Researcher: The target is a bacterial glutathione S-transferase: MSARRPRRAMPARPIFYSFRRCPYAMRARLALLVSGTVCELREVKLSAKPAALIAASPKATVPVLHLPDGEVIDQSLDIMRWTLGQADPEGWLDRADAALIAANDGPFKHHLDRYKYPDRHGSDRAEHRAAGLDLLAVLEERLGRASHLDGPARGLTDAAIFPFVRQFAEADRGWFDAQPLPHVHDWLARQLASALFAAAMVRPDPWRPGDPPLLFPAA

The starting minibinder is: MTRQEYFERLFEQFKGLSDKQDQVDIISDIYELQTKKLGYVDEKILAKFEKYKEKIAKGELTPDELKEFLLVIVDFSLFTVDDIDTIMAT

Structure prediction before any mutation:
């Protein structure tokens, strides 16, 4: 029986490597939930990344989705598009602004990191915080015209971006709350208060080889 | 920048976390790293750590009490700035 295993058995369902507070992993979890894709969730401890993650994706970043057929998806937006391609009951793929998401993932993320970790980057914290307002001003203008970034309903753009704005707010809550961004403040509060966000922010222990599978969403 | 200046910024980030359980998770990671660097478990430190984790989760500490506790557990004779930034990474 065991001598007839020439290769490791393929997983029965997608395996999803995630870190709870990672905004890239968070956007992927939001999409997995709304699409209804059930995964085995493996919470990763960033200081002690499991060998299974490194084997599946050599760049060893989260999120990573390892499919039953052996395919590995290790870019957060590709995970979102894949799972919404399986089912998209809220129409998120119809509300996807690639240019705005790219502005978030490129320049905004660059400034966010240098704002949060100035010693690590040798950066001027205040300079990068101020530069981060460039994206927020764009969001403010859009949210002055509609309840969400691409219209009256939440979509891929909202889910892809709000986890990063959440981190920007957390870096200095008092300063962020004082900014004249009433529409961004309202929008962020609505996303954070949503049942979807609550479901996305599960708190599993870091995964270890041999742990019983943890299903996400839970059965 | 000075260690004092770094700590004040660290506390701003720590206080800014919207979910109290995230504060608990970070403190738990700091304690784990402290224990690893020391090579032993001090029962008095452990008892204090567990008490504060419970109080943080219940929202029973003021910002000043949180800051005082963070000052006690973030010991720069044991930790580099990068050690702590890695734990704080989201």
């Amino acid at each position: 029986m065991s001598a007839r295993r020439p290769r490791r058995a393929m997983p029965a369902r997608p395996i999803f490597y995630s870190f709870r507070r990672c905004p890239y992993a968070m956007r992927a979890r939001l999409a997995l939930l709304v699409s209804g894709t059930v995964c085995e969730l493996r919470e990763v401890k960033l200081s002690a990344k499991p060998a299974a993650l490194i084997a599946a994706s050599p760049k060893a970043t989260v999120p990573v989705l390892h499919l039953p057929d052996g395919e590995v998806i290790d870019q957060s937006l590709d995970i979102m598009r894949w799972t919404l391609g399986q089912a998209d009951p809220e129409g998120w793929l119809d509300r996807a602004d690639a240019a705005l998401i790219a502005a978030n993932d490129g320049p905004f993320k660059h400034h966010l990191d240098r704002y949060k970790y100035p010693d690590r980057h040798g950066s001027d914290r205040a300079e990068h915080r101020a530069a981060g307002l460039d994206l927020l001003a764009v969001l403010e203008e859009r949210l002055g015209r509609a309840s969400h970034l691409d219209g009256p309903a939440r979509g891929l753009t909202d889910a892809a971006i709000f986890p990063f704005v959440r981190q920007f707010a957390e870096a200095d809550r008092g300063w962020f709350d004082a900014q004249p961004l009433p529409h961004v403040h309202d929008w962020l509060a609505r996303q954070l208060a949503s049942a979807l966000f609550a479901a996305a922010m599960v708190r599993p222990d870091p995964w270890r080889p041999g742990d019983p599978p943890l299903l996400f969403p839970a059965a | 920048m000075t260690r004092q200046e770094y700590f004040e910024r660290l506390f701003e980030q720590f206080k800014g976390l919207s979910d109290k359980q995230d504060q608990v998770d970070i403190i738990s990671d700091i304690y784990e790293l402290q224990t690893k660097k020391l090579g032993y478990v001090d029962e008095k430190i452990l008892a204090k750590f567990e008490k504060y984790k419970e109080k943080i989760a219940k929202g029973e500490l003021t910002p000043d009490e949180l800051k005082e506790f963070l000052l006690v557990i973030v010991d720069f004779s044991l930790f580099t700035v990068d050690d702590i930034d890695t734990i704080m990474a989201t």

Modeller: All structures and effects on binding here come from computation, not measurement.

Researcher: What do the binder swaps Q13Y and F14N do?

Modeller: They are predicted to weaken binding, so the start remains the incumbent. In helix 1, Q13 hydrogen-bonds to the backbone of target K116, while F14 has no steady target contact. Tyrosine removes that glutamine amide, but the mutant has no reliable placement, leaving the cause unclear.

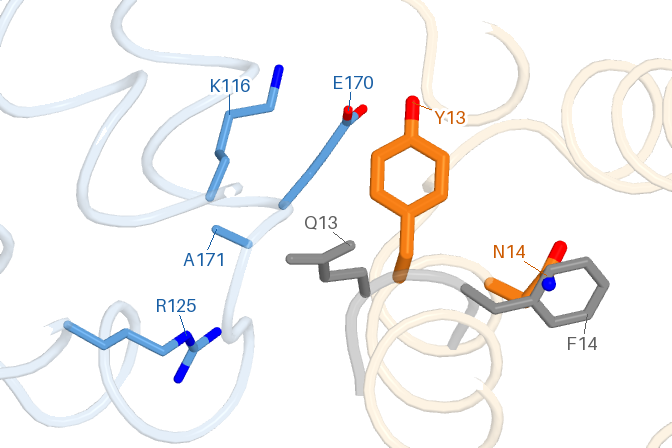
Q13Y and F14N near target K116, R125, E170 and A171, with old side chains gray, new ones orange and target residues blue. The close-ups each come from a single predicted structure, whose polar contacts are dashed; the text follows the consensus of the predictions, so the two can differ.

Researcher: And T35I with V81I?

Modeller: This mutant scores far above the start and becomes the incumbent. Position 35, in helix 2, makes no lasting target contact either way. In helix 5, I81 rests against target D119, as valine does. Binder Q21 gains a hydrogen bond to target R203 and binder D29 a salt bridge to target R21, while binder D19 and D22 lose their bridges to R203. The larger hydrophobic side chains may adjust how the helices sit, but neither swap can be credited alone.

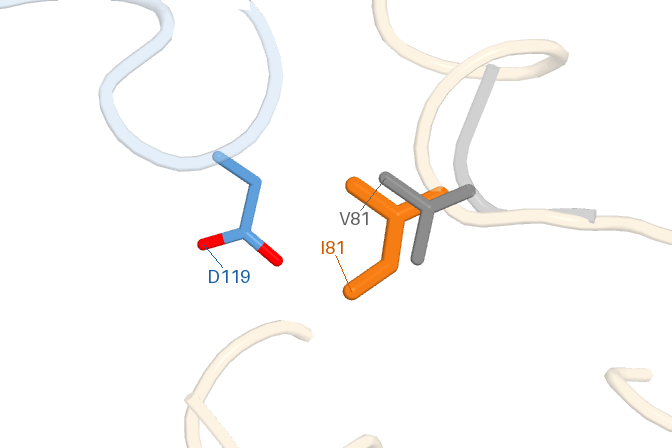
V81I beside target D119.

Researcher: What about Q13Y and F14N on this new background?

Modeller: Predicted binding weakens sharply. Here Q13 lies against target A171, and the mutant again cannot be placed with confidence. Either tyrosine's bulk or the loss of phenylalanine could be responsible.

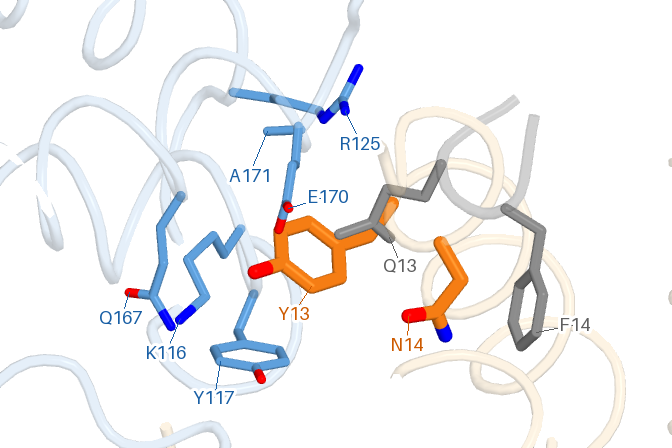
Q13Y and F14N with target K116, Y117, E170 and A171 among the surrounding residues.

Researcher: How does S18N with D85E fare?

Modeller: It scores far below the incumbent. The binder's loop residue S18 hydrogen-bonds to target E170, and D85 in helix 5 sits against target Y117. Both replacements are longer and might spoil a close fit, though no dependable bound structure emerges to show it.

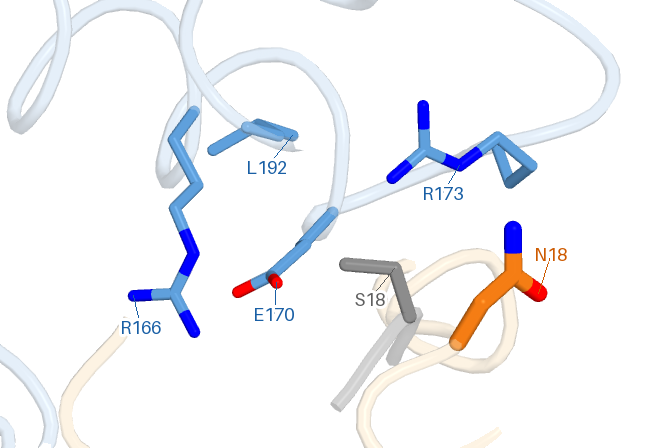
S18N overlaid on the incumbent's pose, near target R166, E170, R173 and L192.

Researcher: And L17F with D85H?

Modeller: The pair is predicted to weaken binding greatly. Loop position 17 touches target E170 with either side chain. H85 keeps the contact with target Y117 and adds packing and a hydrogen bond to target R120. However, binder T86 trades its R120 hydrogen bond for contacts with target L46 and S47, binder I81 leaves target D119, and binder D29 loses its bridge to target R21. Histidine may displace T86, and it removes a negative charge near an arginine, but L17F could also contribute.

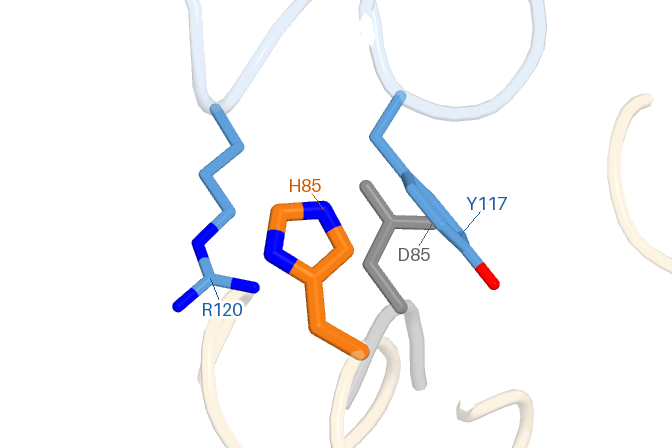
D85H beside target Y117 and R120.

Researcher: What happens with D25W and E32Y?

Modeller: The mutant scores far below the incumbent. In helix 2, D25 forms salt bridges with target R20 and R203, and E32 with target K45. The aromatic replacements leave the binder's position uncertain. Neutral rings cannot supply those charge pairs, which plausibly explains the loss.

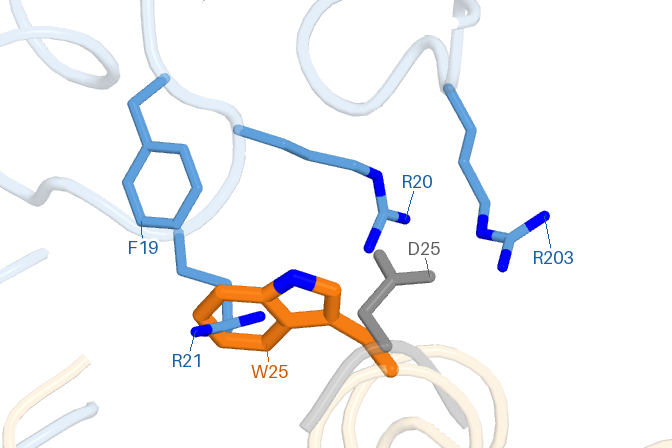
D25W superimposed on the incumbent's pose, near target F19, R20, R21 and R203.

Researcher: What about Q13Y with S18L?

Modeller: Binding is expected to weaken markedly, and no trustworthy pose appears. In the incumbent, Q13 touches target A171 and S18 bonds to target E170. Leucine has no hydroxyl to offer that carboxylate, a possible cause, although the tyrosine's effect is not separated.

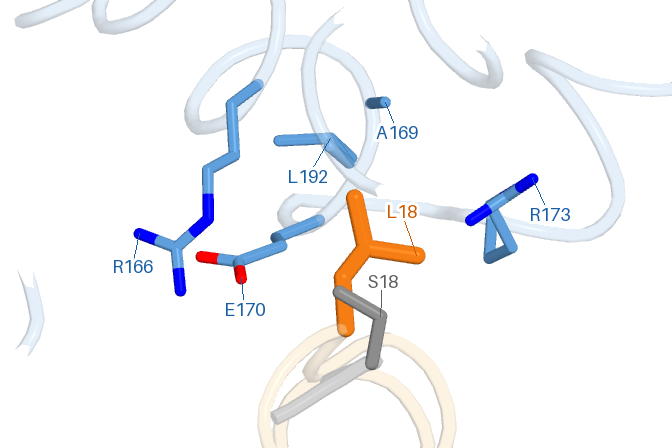
S18L near target R166, A169, E170, R173 and L192.

Researcher: And Q13Y with I30M?

Modeller: These swaps are predicted to strengthen binding greatly, and both join the incumbent. Y13 lies against target E170, whereas glutamine touches target A171. Position 30 in helix 2 has no steady target contact before or after, and binder M88 gains a backbone hydrogen bond to target R21. The ring may provide a broader packing surface, and methionine may adjust the binder internally. Their shares are unknown, but tyrosine is evidently tolerated here, casting suspicion on its earlier partners, F14N and S18L.

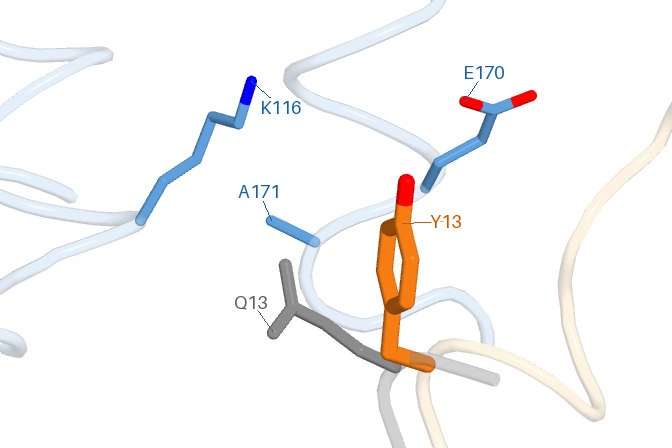
Q13Y beside target K116, E170 and A171.

Researcher: How about F14N with I45A?

Modeller: That scores far below the new incumbent, with no reliable placement. Neither F14 nor I45, in helix 3, consistently touches the target, so direct contacts don't explain it. Removing large hydrophobic side chains may undermine the binder's own fold.

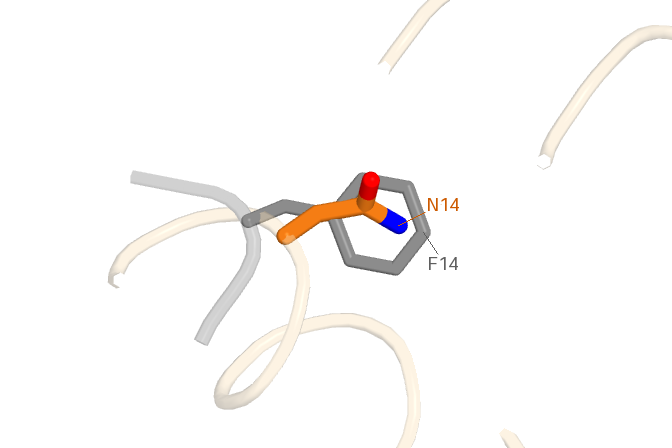
F14N, with no target residue close enough to draw.

Researcher: And F14N with Y40K?

Modeller: Modelled binding weakens severely. Neither position 14 nor loop position 40 holds a target contact in either design, yet the interface shifts. Binder D19 and D85 gain salt bridges to target R203 and R120 respectively, while binder Q21 loses its hydrogen bond to R203 and binder R9 its packing against target R125. This suggests an indirect effect through the binder's shape.

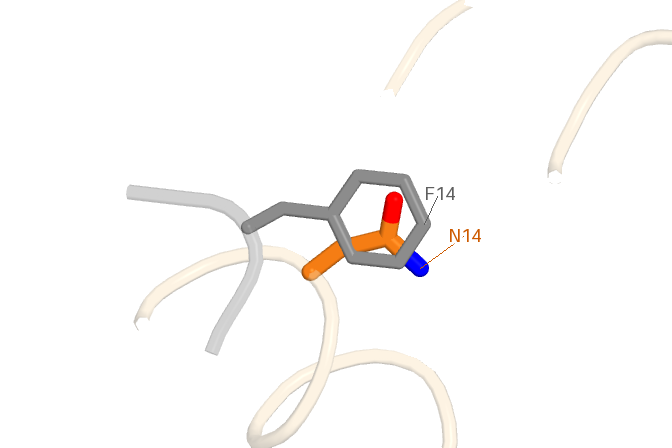
The F14N site, without any target residue nearby.

Researcher: What does F14N do alongside E54A?

Modeller: The mutant scores far below the incumbent, and its bound arrangement is unresolved. E54 in helix 3, like F14, has no regular partner on the target. Every mutant containing F14N loses ground, suggesting that a small polar amide cannot replace the ring's support of the fold.

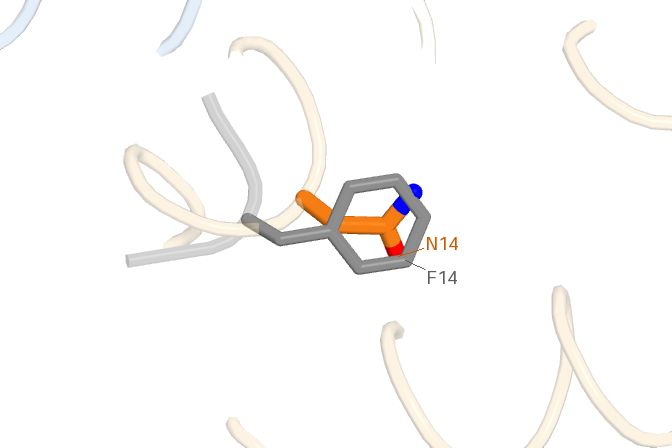
F14N, with the target too distant to be drawn.

Researcher: What about E12K with I45A?

Modeller: Together they are predicted to weaken binding substantially. E12 in helix 1 has no steady target contact, whereas K12 touches target D172 and forms a salt bridge with it. Position 45 stays out of contact. Meanwhile, binder Q21 loses its hydrogen bond to target R203, and binder M88 and T90 lose their respective backbone bond and packing with target R21. The new charge pair looks favorable, so I45A may be the liability, but neither swap is isolated.

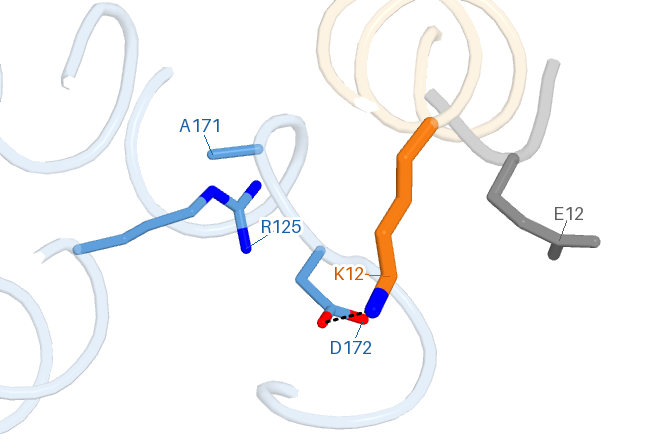
E12K near target R125, A171 and D172.

Researcher: And F14N with S18L?

Modeller: This scores far below the incumbent, without a credible pose. It removes both the ring suspected of supporting the fold and the hydroxyl that bonds to target E170; either loss might suffice.

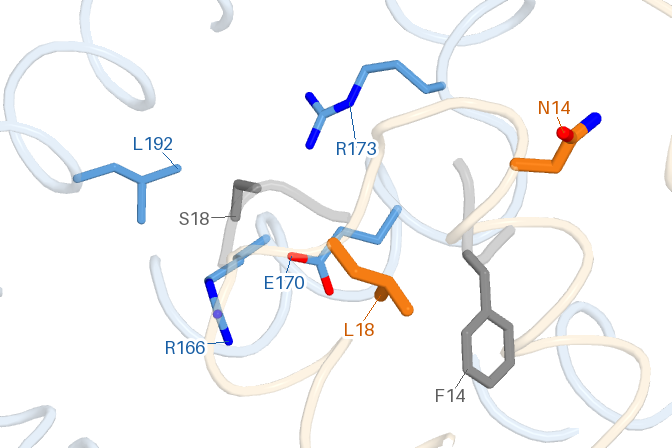
S18L and F14N laid onto the incumbent's pose, with target R166, E170, R173 and L192.

Researcher: How does S18L fare with K48L?

Modeller: Predicted binding is much weaker, and the new contacts are uncertain. K48 in helix 3 has no lasting target contact, so losing the bond from binder S18 to target E170 is the more direct explanation, though an inferred one.

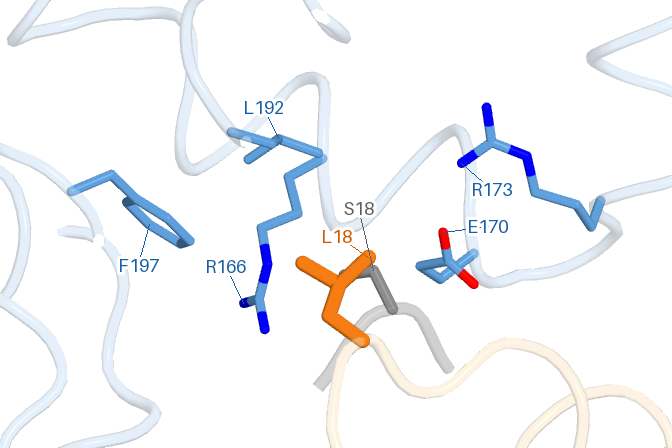
S18L near target R166, E170, R173, L192 and F197.

Researcher: And S18L with E54A?

Modeller: It scores far below the incumbent and cannot be positioned reliably. E54 has no steady target contact to lose, while S18 again gives up its hydroxyl beside target E170. Mutants carrying either leucine or polar asparagine at 18 fall behind, so small size may matter as well as hydrogen bonding.

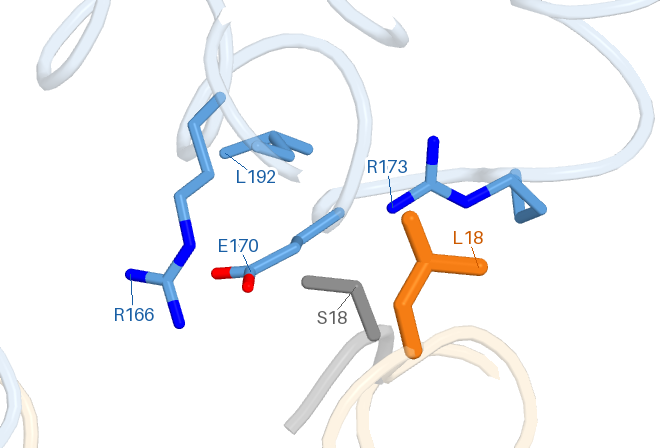
S18L beside target R166, E170, R173 and L192.

Researcher: Which design is best overall?

Modeller: The one carrying Q13Y, I30M, T35I and V81I, which scores far above the start and has a confidently predicted interface: MTRQEYFERLFEYFKGLSDKQDQVDIISDMYELQIKKLGYVDEKILAKFEKYKEKIAKGELTPDELKEFLLVIVDFSLFTIDDIDTIMAT

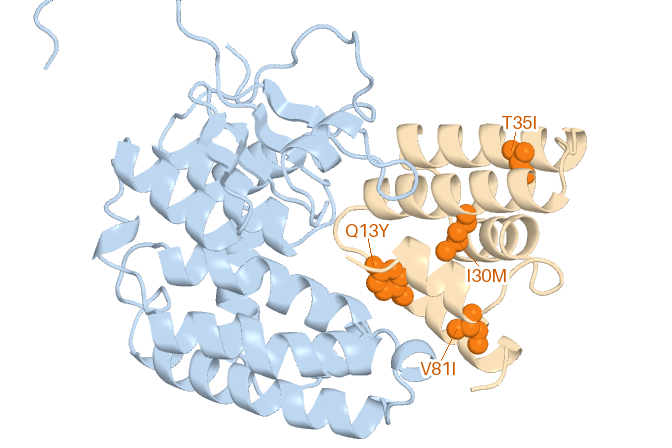
The final complex, with the target pale blue, the binder pale orange and side chains changed from the start as orange spheres.

Researcher: What does this target want from a binder?

Modeller: The predictions favor acidic side chains facing its basic ones. Binder D19 pairs with target R20, D22 with R20 and R166, D25 with R203, D29 with R21, E32 with K45, and D82 with R120. Around target E170, they favor a small hydroxyl at binder position 18, with packing from Y13 and L17. At the binder's far end, I81 meets target D119, while binder D85, M88 and A89 gather on target Y117, and the tail's backbone bonds to target Y117 and R21.

Away from the interface, they favor hydrophobic binder residues F14, M30, I35 and I45. They disfavor enlarging S18, replacing D25 and E32 with aromatics, or trimming F14 and I45, and neither replacement of D85 comes with a gain. Because all swaps come in pairs, these preferences remain inferences for any single position. An added salt bridge or hydrogen bond does not ensure stronger predicted binding when existing contacts are lost alongside it.